# Tuning an antibody Fv against an HPt domain-containing protein

The starting design was an antibody Fv set against a largely helical surface of an HPt domain-containing protein from Malikia granosa. All structures and binding outcomes described here were predicted by computation, and none was measured.

Target sequence: MEGRAMLQQYLASPGPHSLDAAPSASRQPAGLDGLVMNIVHGVAVCGDENAYRRILHQFLERYRAGVAEWRSAPADRGLVLDLAHQLKSVASYLGLERLAATAHEVDDPDASLEQIELAWQRLQATMTEALAAIAAFLSPPPGDSPG

Starting design: VH: EVQLVESGGGLIQPGGSLRLSCAASGLTLKYSQMSWVRQAPGKGLEWVSVIAYAGFTNYADSVKGRFTISRDNSKNTLYLQMNSLRAEDTAVYYCARFGRTDHSWGQGTLVTVSS VL: DIQMTQSPSSLSASVGDRVTITCQASQDIGDDLNWYQQKPGKAPKLLIYDASRLQTGVPSRFSGSGSGTDFTFTISSLQPEDIATYYCQQDKIIPLTFGQGTRLEIK

Structure prediction before any mutation:
Amino acid sequence: MEGRAMLQQYLASPGPHSLDAAPSASRQPAGLDGLVMNIVHGVAVCGDENAYRRILHQFLERYRAGVAEWRSAPADRGLVLDLAHQLKSVASYLGLERLAATAHEVDDPDASLEQIELAWQRLQATMTEALAAIAAFLSPPPGDSPG
Amino acid sequence: EVQLVESGGGLIQPGGSLRLSCAASGLTLKYSQMSWVRQAPGKGLEWVSVIAYAGFTNYADSVKGRFTISRDNSKNTLYLQMNSLRAEDTAVYYCARFGRTDHSWGQGTLVTVSS
Amino acid sequence: DIQMTQSPSSLSASVGDRVTITCQASQDIGDDLNWYQQKPGKAPKLLIYDASRLQTGVPSRFSGSGSGTDFTFTISSLQPEDIATYYCQQDKIIPLTFGQGTRLEIK
């Protein structure tokens, strides 16, 4: 149980640490040059804007609670890899390029648990910005009357 | 050991409904990406539907609006509700888990849609 | 949806032959490609994930290569037990689409 407690504390502490601990074991940190939300791509893949909006509603409502669950004890490497791989697929589909890139960093079967946990912190940041962008895209300004 | 056991297949007339079940053991469905994949007789594999972490779902265009994927985490069981069945839905339906480094498949359950 | 195109649709080879199957994705999928083997009457079995990573317990005569849109699956020395249908599947973007399959027969 000691490793579980250390892992929880580690996941809660953001760090600037690189995940390049072994020559072949980890992915390089993603450059965050991609779009938070590539709407043109998402609309094209979904077929039309209404379809895109419906799936974004689904994503927004379902993933906000899921992020909290990723920190439950015990955090194990297999679970984190599975969840990151799933998120990479969905984020890519929706045009959430920065989120997909950081999910890709976590999604590394060669990385150590420590390396994955540090990449996880970057993933949390891109998830926060993606959820905010989706919410803004789906919601008109409150109480706004066209002038 | 991961085991996935499908049930609920059978013969049904066009327009009918069936519910498929997939009982899982050796894994926790809540955190798993679970899919239904079907294979018509003599044909290839066709992805049908997915339910992923936190309940996110998606469907193939050919079944959208007619099929609903769901799960009961307390029973560790995945479901596929199939409504308005058509002859082209005739297939073996597999329950599959697509994990990062391990994939698991059931042995399939046959659905035949014929008058 | 990402379309996956396999080539050839079927192929016949002798024991000991080198067998090559190709798969082309309709858009860049990086290396998020899986190869499955399906024997008659059985569920599919994962052989290769991430385009080139051999699944635990899979014989080393199986291999995969490629990235982006073009992928190759190879059996270095065909064995009698390798008679099956082989599928590629992309897992970069849902829906996780499959190729149409390649049916492999032994001469």

The prefixes H: and L: mark the binder's heavy and light chains, and target residues have no prefix. Numbering is sequential along each chain and follows no antibody scheme.

In CDR-H2, H:Tyr53 lay against Tyr63, Trp70 and Leu83, while H:Phe56 met Ile55, Gln58, Tyr63 and Val90. CDR-H1 reached Glu69, Leu79 and Gln86. In CDR-H3, H:Arg97 and H:Arg100 formed salt bridges with Asp82 and Asp107, respectively. The light chain added salt bridges to Lys88 and Asp110, and its CDR-L3 covered Ser89, Ser92 and Tyr93. This design was the first baseline, the best design so far against which a variant was compared.

## 1. H:G99V

The CDR-H3 substitution H:G99V was disfavored by the calculation and was not kept. Glycine had only grazed Asp82, whereas valine pressed against Gly78 and Asp82. The pose shifted, and H:Arg100 lost its packing with Leu81 and its backbone hydrogen bond to Asp82. The branched side chain may have gained its contacts by displacing its neighbor.

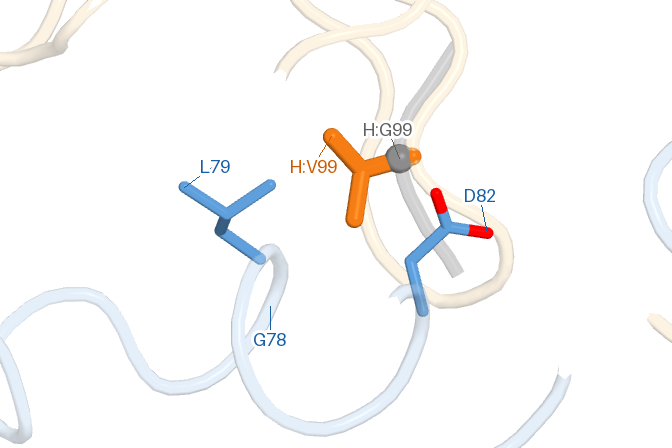
H:G99V near Gly78, Leu79 and Asp82, with the old binder laid onto the new pose, the old side chain gray, the new one orange and target residues blue. Throughout, dashed lines are the polar contacts of just the one model drawn; the text goes by what most predictions agree on, which may be fewer bonds.

## 2. H:G55L

In CDR-H2, H:G55L made no appreciable difference to the calculation, so the baseline stood. Glycine had brushed Arg62, and leucine made only marginal contact with Gln58 and Arg62. A hydrophobic group generally helps when it becomes buried, and this position appeared to offer little burial.

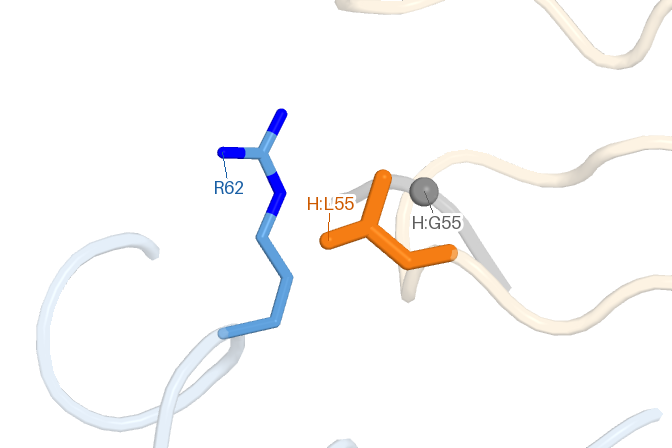
H:G55L beside Arg62, with the old binder laid onto the new pose.

## 3. H:Y53N

The calculation disfavored H:Y53N, and tyrosine stayed in CDR-H2. Asparagine preserved the Leu83 contact and the backbone hydrogen bond to Gln86. It gave up the packing against Tyr63 and Trp70 and the hydrogen bonds to Glu69 and Trp70. A short amide probably could not replace the ring's reach and broad surface among the target's aromatic residues.

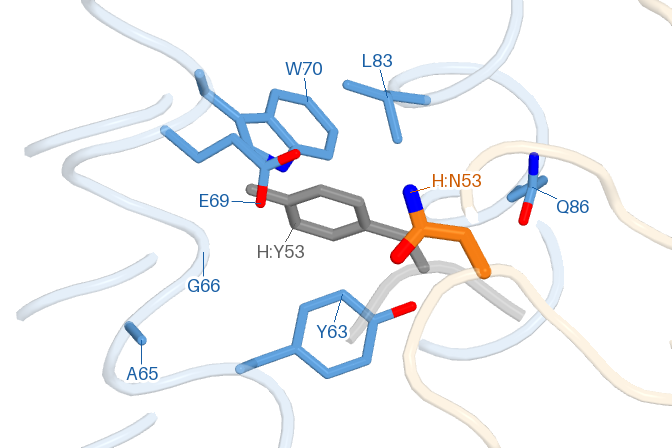
H:Y53N among Tyr63, Glu69, Trp70, Leu83 and Gln86.

## 4. H:R100E

Reversing a CDR-H3 charge with H:R100E was strongly disfavored, and the variant was dropped. Besides its salt bridge to Asp107, arginine had lain against Leu81, Asp82, His85 and Pro109. The variant gave no reliable pose, so its contacts could not be assigned. Repulsion was a plausible cause, since glutamate would bring a negative charge toward Asp82 and Asp107.

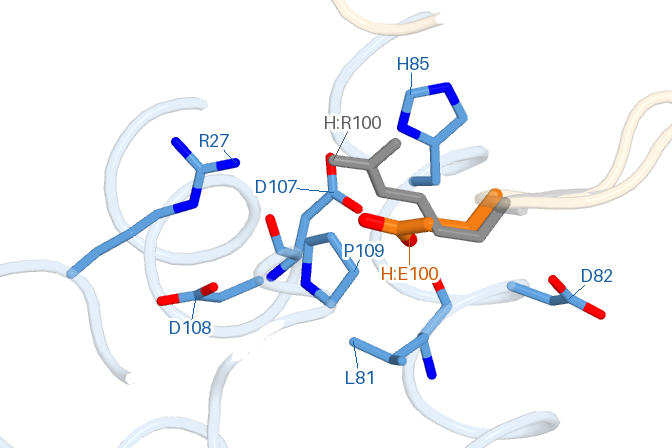
H:R100E near Asp82, His85, Asp107 and Asp108, with the variant laid onto the earlier design's pose.

## 5. H:Q33V

H:Q33V, in CDR-H1, was disfavored relative to the baseline, which kept its glutamine. Both side chains rested against Gln86, so the local contact did not explain the result. The pose moved, however, separating H:Phe56 from Ile55 and breaking the salt bridge between L:Asp32 and Lys88. The cost may have come from this wider rearrangement.

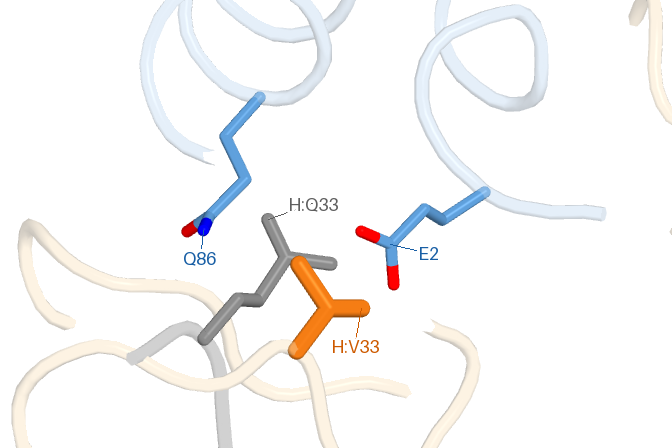
H:Q33V with the target's Glu2 and Gln86.

## 6. H:G99Q

The calculation placed H:G99Q about level with the baseline, and glycine remained. Glutamine turned a glancing contact with Asp82 into packing and a hydrogen bond, and H:Asp102 no longer sat near the like charge of Asp82. These apparent gains may have been offset by the cost of immobilizing a flexible polar side chain and stripping away its water.

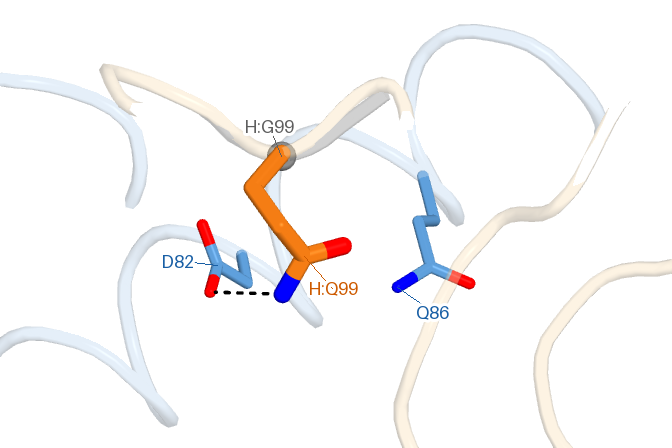
H:G99Q beside Asp82 and Gln86.

## 7. H:K30N

Removing a CDR-H1 charge with H:K30N was neither favored nor disfavored, leaving the baseline unchanged. Lysine had formed a salt bridge with Glu69, while asparagine found no lasting partner. H:Tyr53 also lost its packing against Trp70. The bridge probably contributed little, as is common for ion pairs exposed to water.

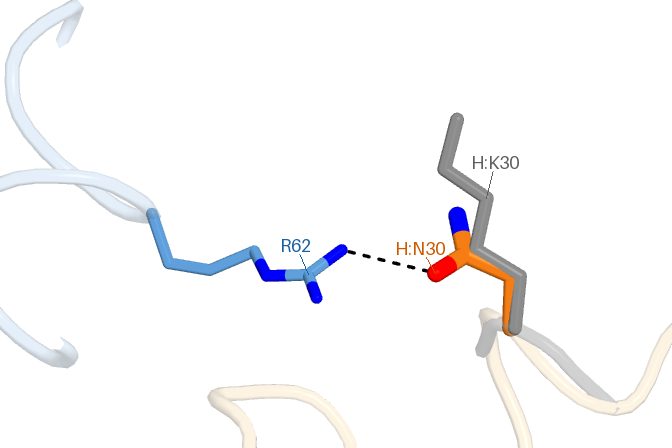
H:K30N with Arg62, the old binder superposed on the new pose.

## 8. H:Y31F

The calculation disfavored H:Y31F, which removed a hydroxyl group from CDR-H1, and the substitution was discarded. Phenylalanine still met Leu79 and added Glu69 and Ala73, but the pose shifted and the backbone hydrogen bond to Gln86 disappeared. The more hydrophobic ring may have settled where it drew the loop away from that bond.

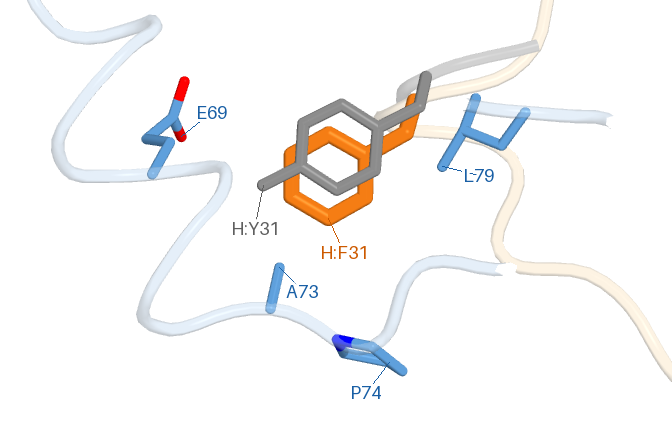
H:Y31F near Glu69, Ala73, Pro74 and Leu79, with the old binder laid onto the new pose.

## 9. H:G99N

H:G99N was disfavored by the calculation, so glycine was retained. Like glutamine, asparagine packed against Asp82 and hydrogen-bonded to it. Here, though, H:Arg97 lost its salt bridge to Asp82 and H:Arg100 lost contact with Pro109. Together, the valine, glutamine and asparagine variants suggested that a side chain was tolerated here only if its neighbors kept their contacts.

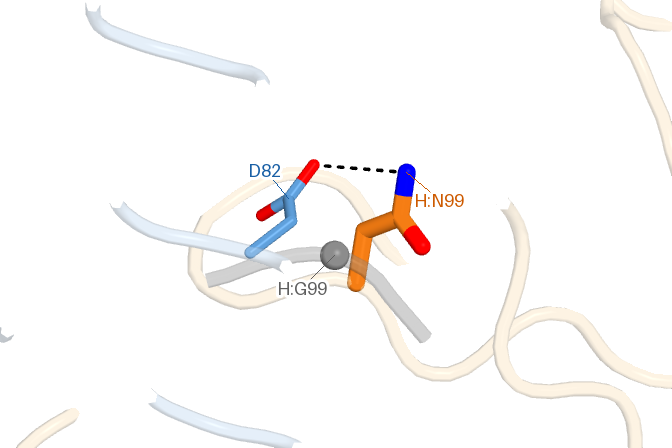
H:G99N next to Asp82.

## 10. H:G55A

With H:G55A, the computed outcome was essentially unchanged, and the baseline held. A faint contact with Gln58 replaced the faint one with Arg62. Elsewhere, H:Tyr53 stopped packing against Trp70, and H:Asp102 no longer lay near Asp82. As with leucine, the added side chain seemed to find little to engage.

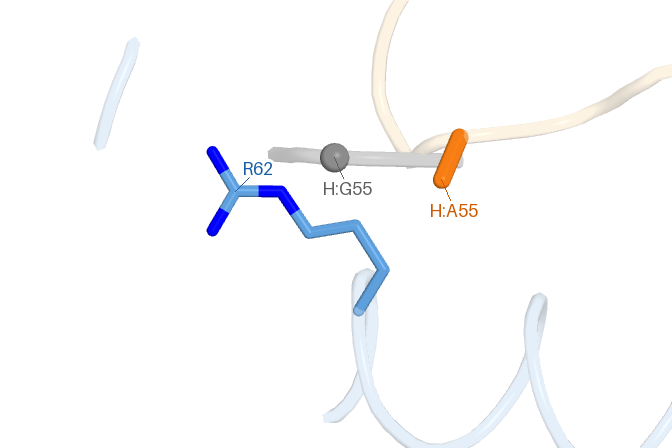
H:G55A beside Arg62.

## 11. H:R100N

The calculation favored H:R100N, and this variant became the baseline. Asparagine kept the Leu81 contact and replaced the salt bridge to Asp107 with a hydrogen bond, giving up arginine's other contacts. Meanwhile, H:Gly99 gained a backbone hydrogen bond to His85, H:Thr57 gained a hydrogen bond to Gln58, and L:Asp32 packed against Lys88. The close approach of H:Asp102 to Asp82 also vanished, but that had happened in disfavored variants too.

A compact, neutral amide may have let the surrounding loops settle better. Set beside the glutamate result, this suggested that the site resisted a negative charge without requiring a positive one.

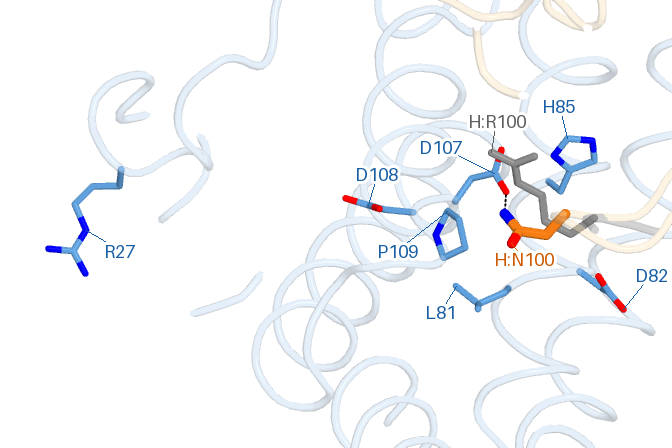
H:R100N among Leu81, Asp82, His85, Asp107 and Pro109.

## 12. H:N58L

Added to that baseline, the CDR-H2 substitution H:N58L was favored and was carried forward. Asparagine had lain against Tyr93 and hydrogen-bonded to it. Leucine lost the bond, kept the packing and also reached Ile55. A nonpolar side chain probably suited this aromatic and aliphatic patch better than an amide did.

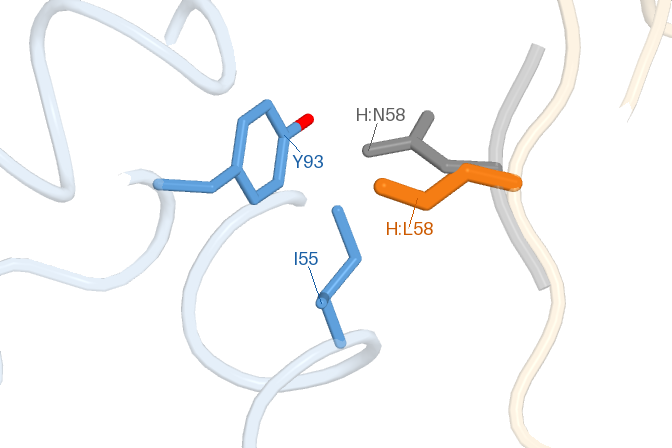
H:N58L with Ile55 and Tyr93.

## 13. L:D32S

In CDR-L1, L:D32S was favored by the calculation and joined H:R100N and H:N58L in the baseline. Aspartate had formed a salt bridge with Lys88 but also sat close to Asp107. Serine held Lys88 through a hydrogen bond, plausibly keeping a useful partner while relieving repulsion.

Heavy-chain contacts changed too and may have contributed. H:Gln33 gained a backbone hydrogen bond to Gln86, and H:Tyr53 gained packing and a backbone hydrogen bond with Arg62. H:Lys30 and H:Tyr31 lost their bonds to Glu69, and H:Tyr31 left Leu79.

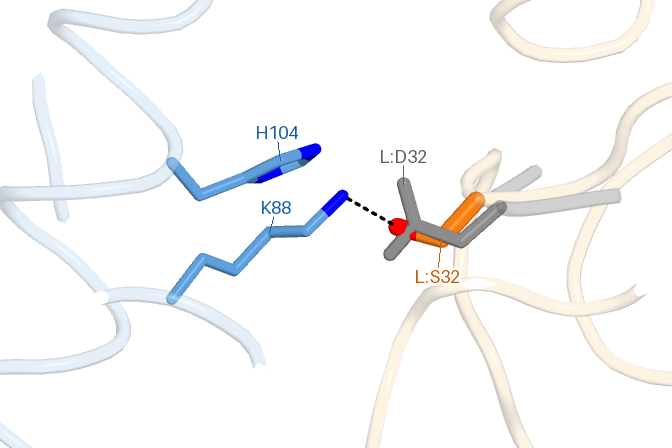
L:D32S near Lys88 and His104.

## 14. H:L58N

The reversion H:L58N was disfavored, so leucine stayed. In this baseline leucine packed only against Tyr93, and asparagine kept that contact while adding a hydrogen bond. Some earlier contacts returned, including the salt bridge from H:Lys30 to Glu69. However, H:Gln33 lost hydrogen bonds to Gln86 and Ser89, and H:Tyr53 lost its bond to Arg62. Leucine's advantage thus seemed not to require Ile55, and may have reflected how a nonpolar contact with Tyr93 seated the heavy chain.

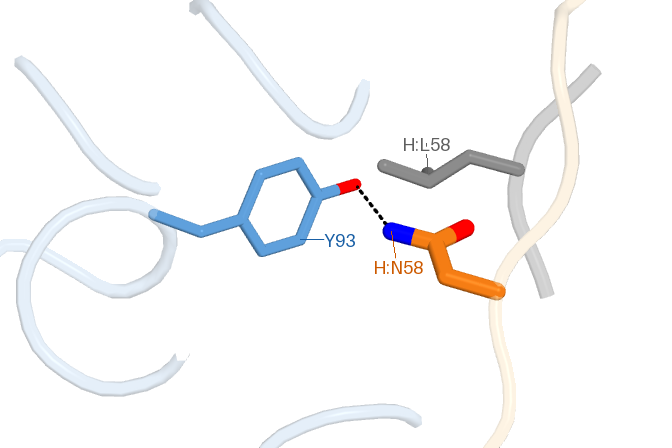
H:L58N beside Tyr93.

## The resulting design

The best design combined H:R100N, H:N58L and L:D32S. The calculation strongly favored it over the start, and its interface was predicted with confidence.

Final design: VH: EVQLVESGGGLIQPGGSLRLSCAASGLTLKYSQMSWVRQAPGKGLEWVSVIAYAGFTLYADSVKGRFTISRDNSKNTLYLQMNSLRAEDTAVYYCARFGNTDHSWGQGTLVTVSS VL: DIQMTQSPSSLSASVGDRVTITCQASQDIGDSLNWYQQKPGKAPKLLIYDASRLQTGVPSRFSGSGSGTDFTFTISSLQPEDIATYYCQQDKIIPLTFGQGTRLEIK

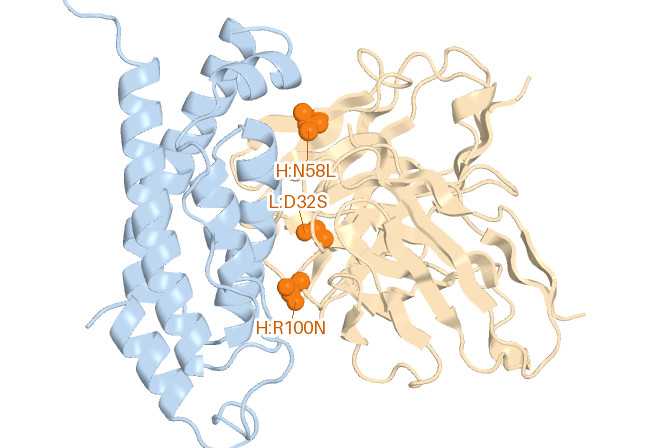
The whole final complex, with the target pale blue, the binder pale orange and the side chains that differ from the start as orange spheres.

## What the target wanted from a binder

The predictions favored aromatic and nonpolar side chains in CDR-H2: H:Tyr53 against Arg62 and Tyr63, and H:Leu58 against Tyr93. H:Phe56, L:Ile93 and L:Ile94 also packed around Tyr93, although they were never varied. Likewise untested were the salt bridges from H:Arg97 to Asp82, L:Asp91 to Lys88, L:Arg53 to Asp108 and Asp110, and L:Asp31 and L:Asp50 to Arg27.

Near Asp107, the preference was for small, neutral hydrogen-bonding residues, namely H:Asn100 and L:Ser32. The predictions also favored keeping H:Tyr31 and H:Gln33 beside Gln86. Nothing tried improved on H:Gly99, while H:Lys30 and H:Gly55 tolerated their substitutions without gain.

The calculation argued against acidic side chains near Asp107, against trading the ring of H:Tyr53 for a short amide, and against side chains that gained a local contact while disrupting their neighbors in CDR-H3.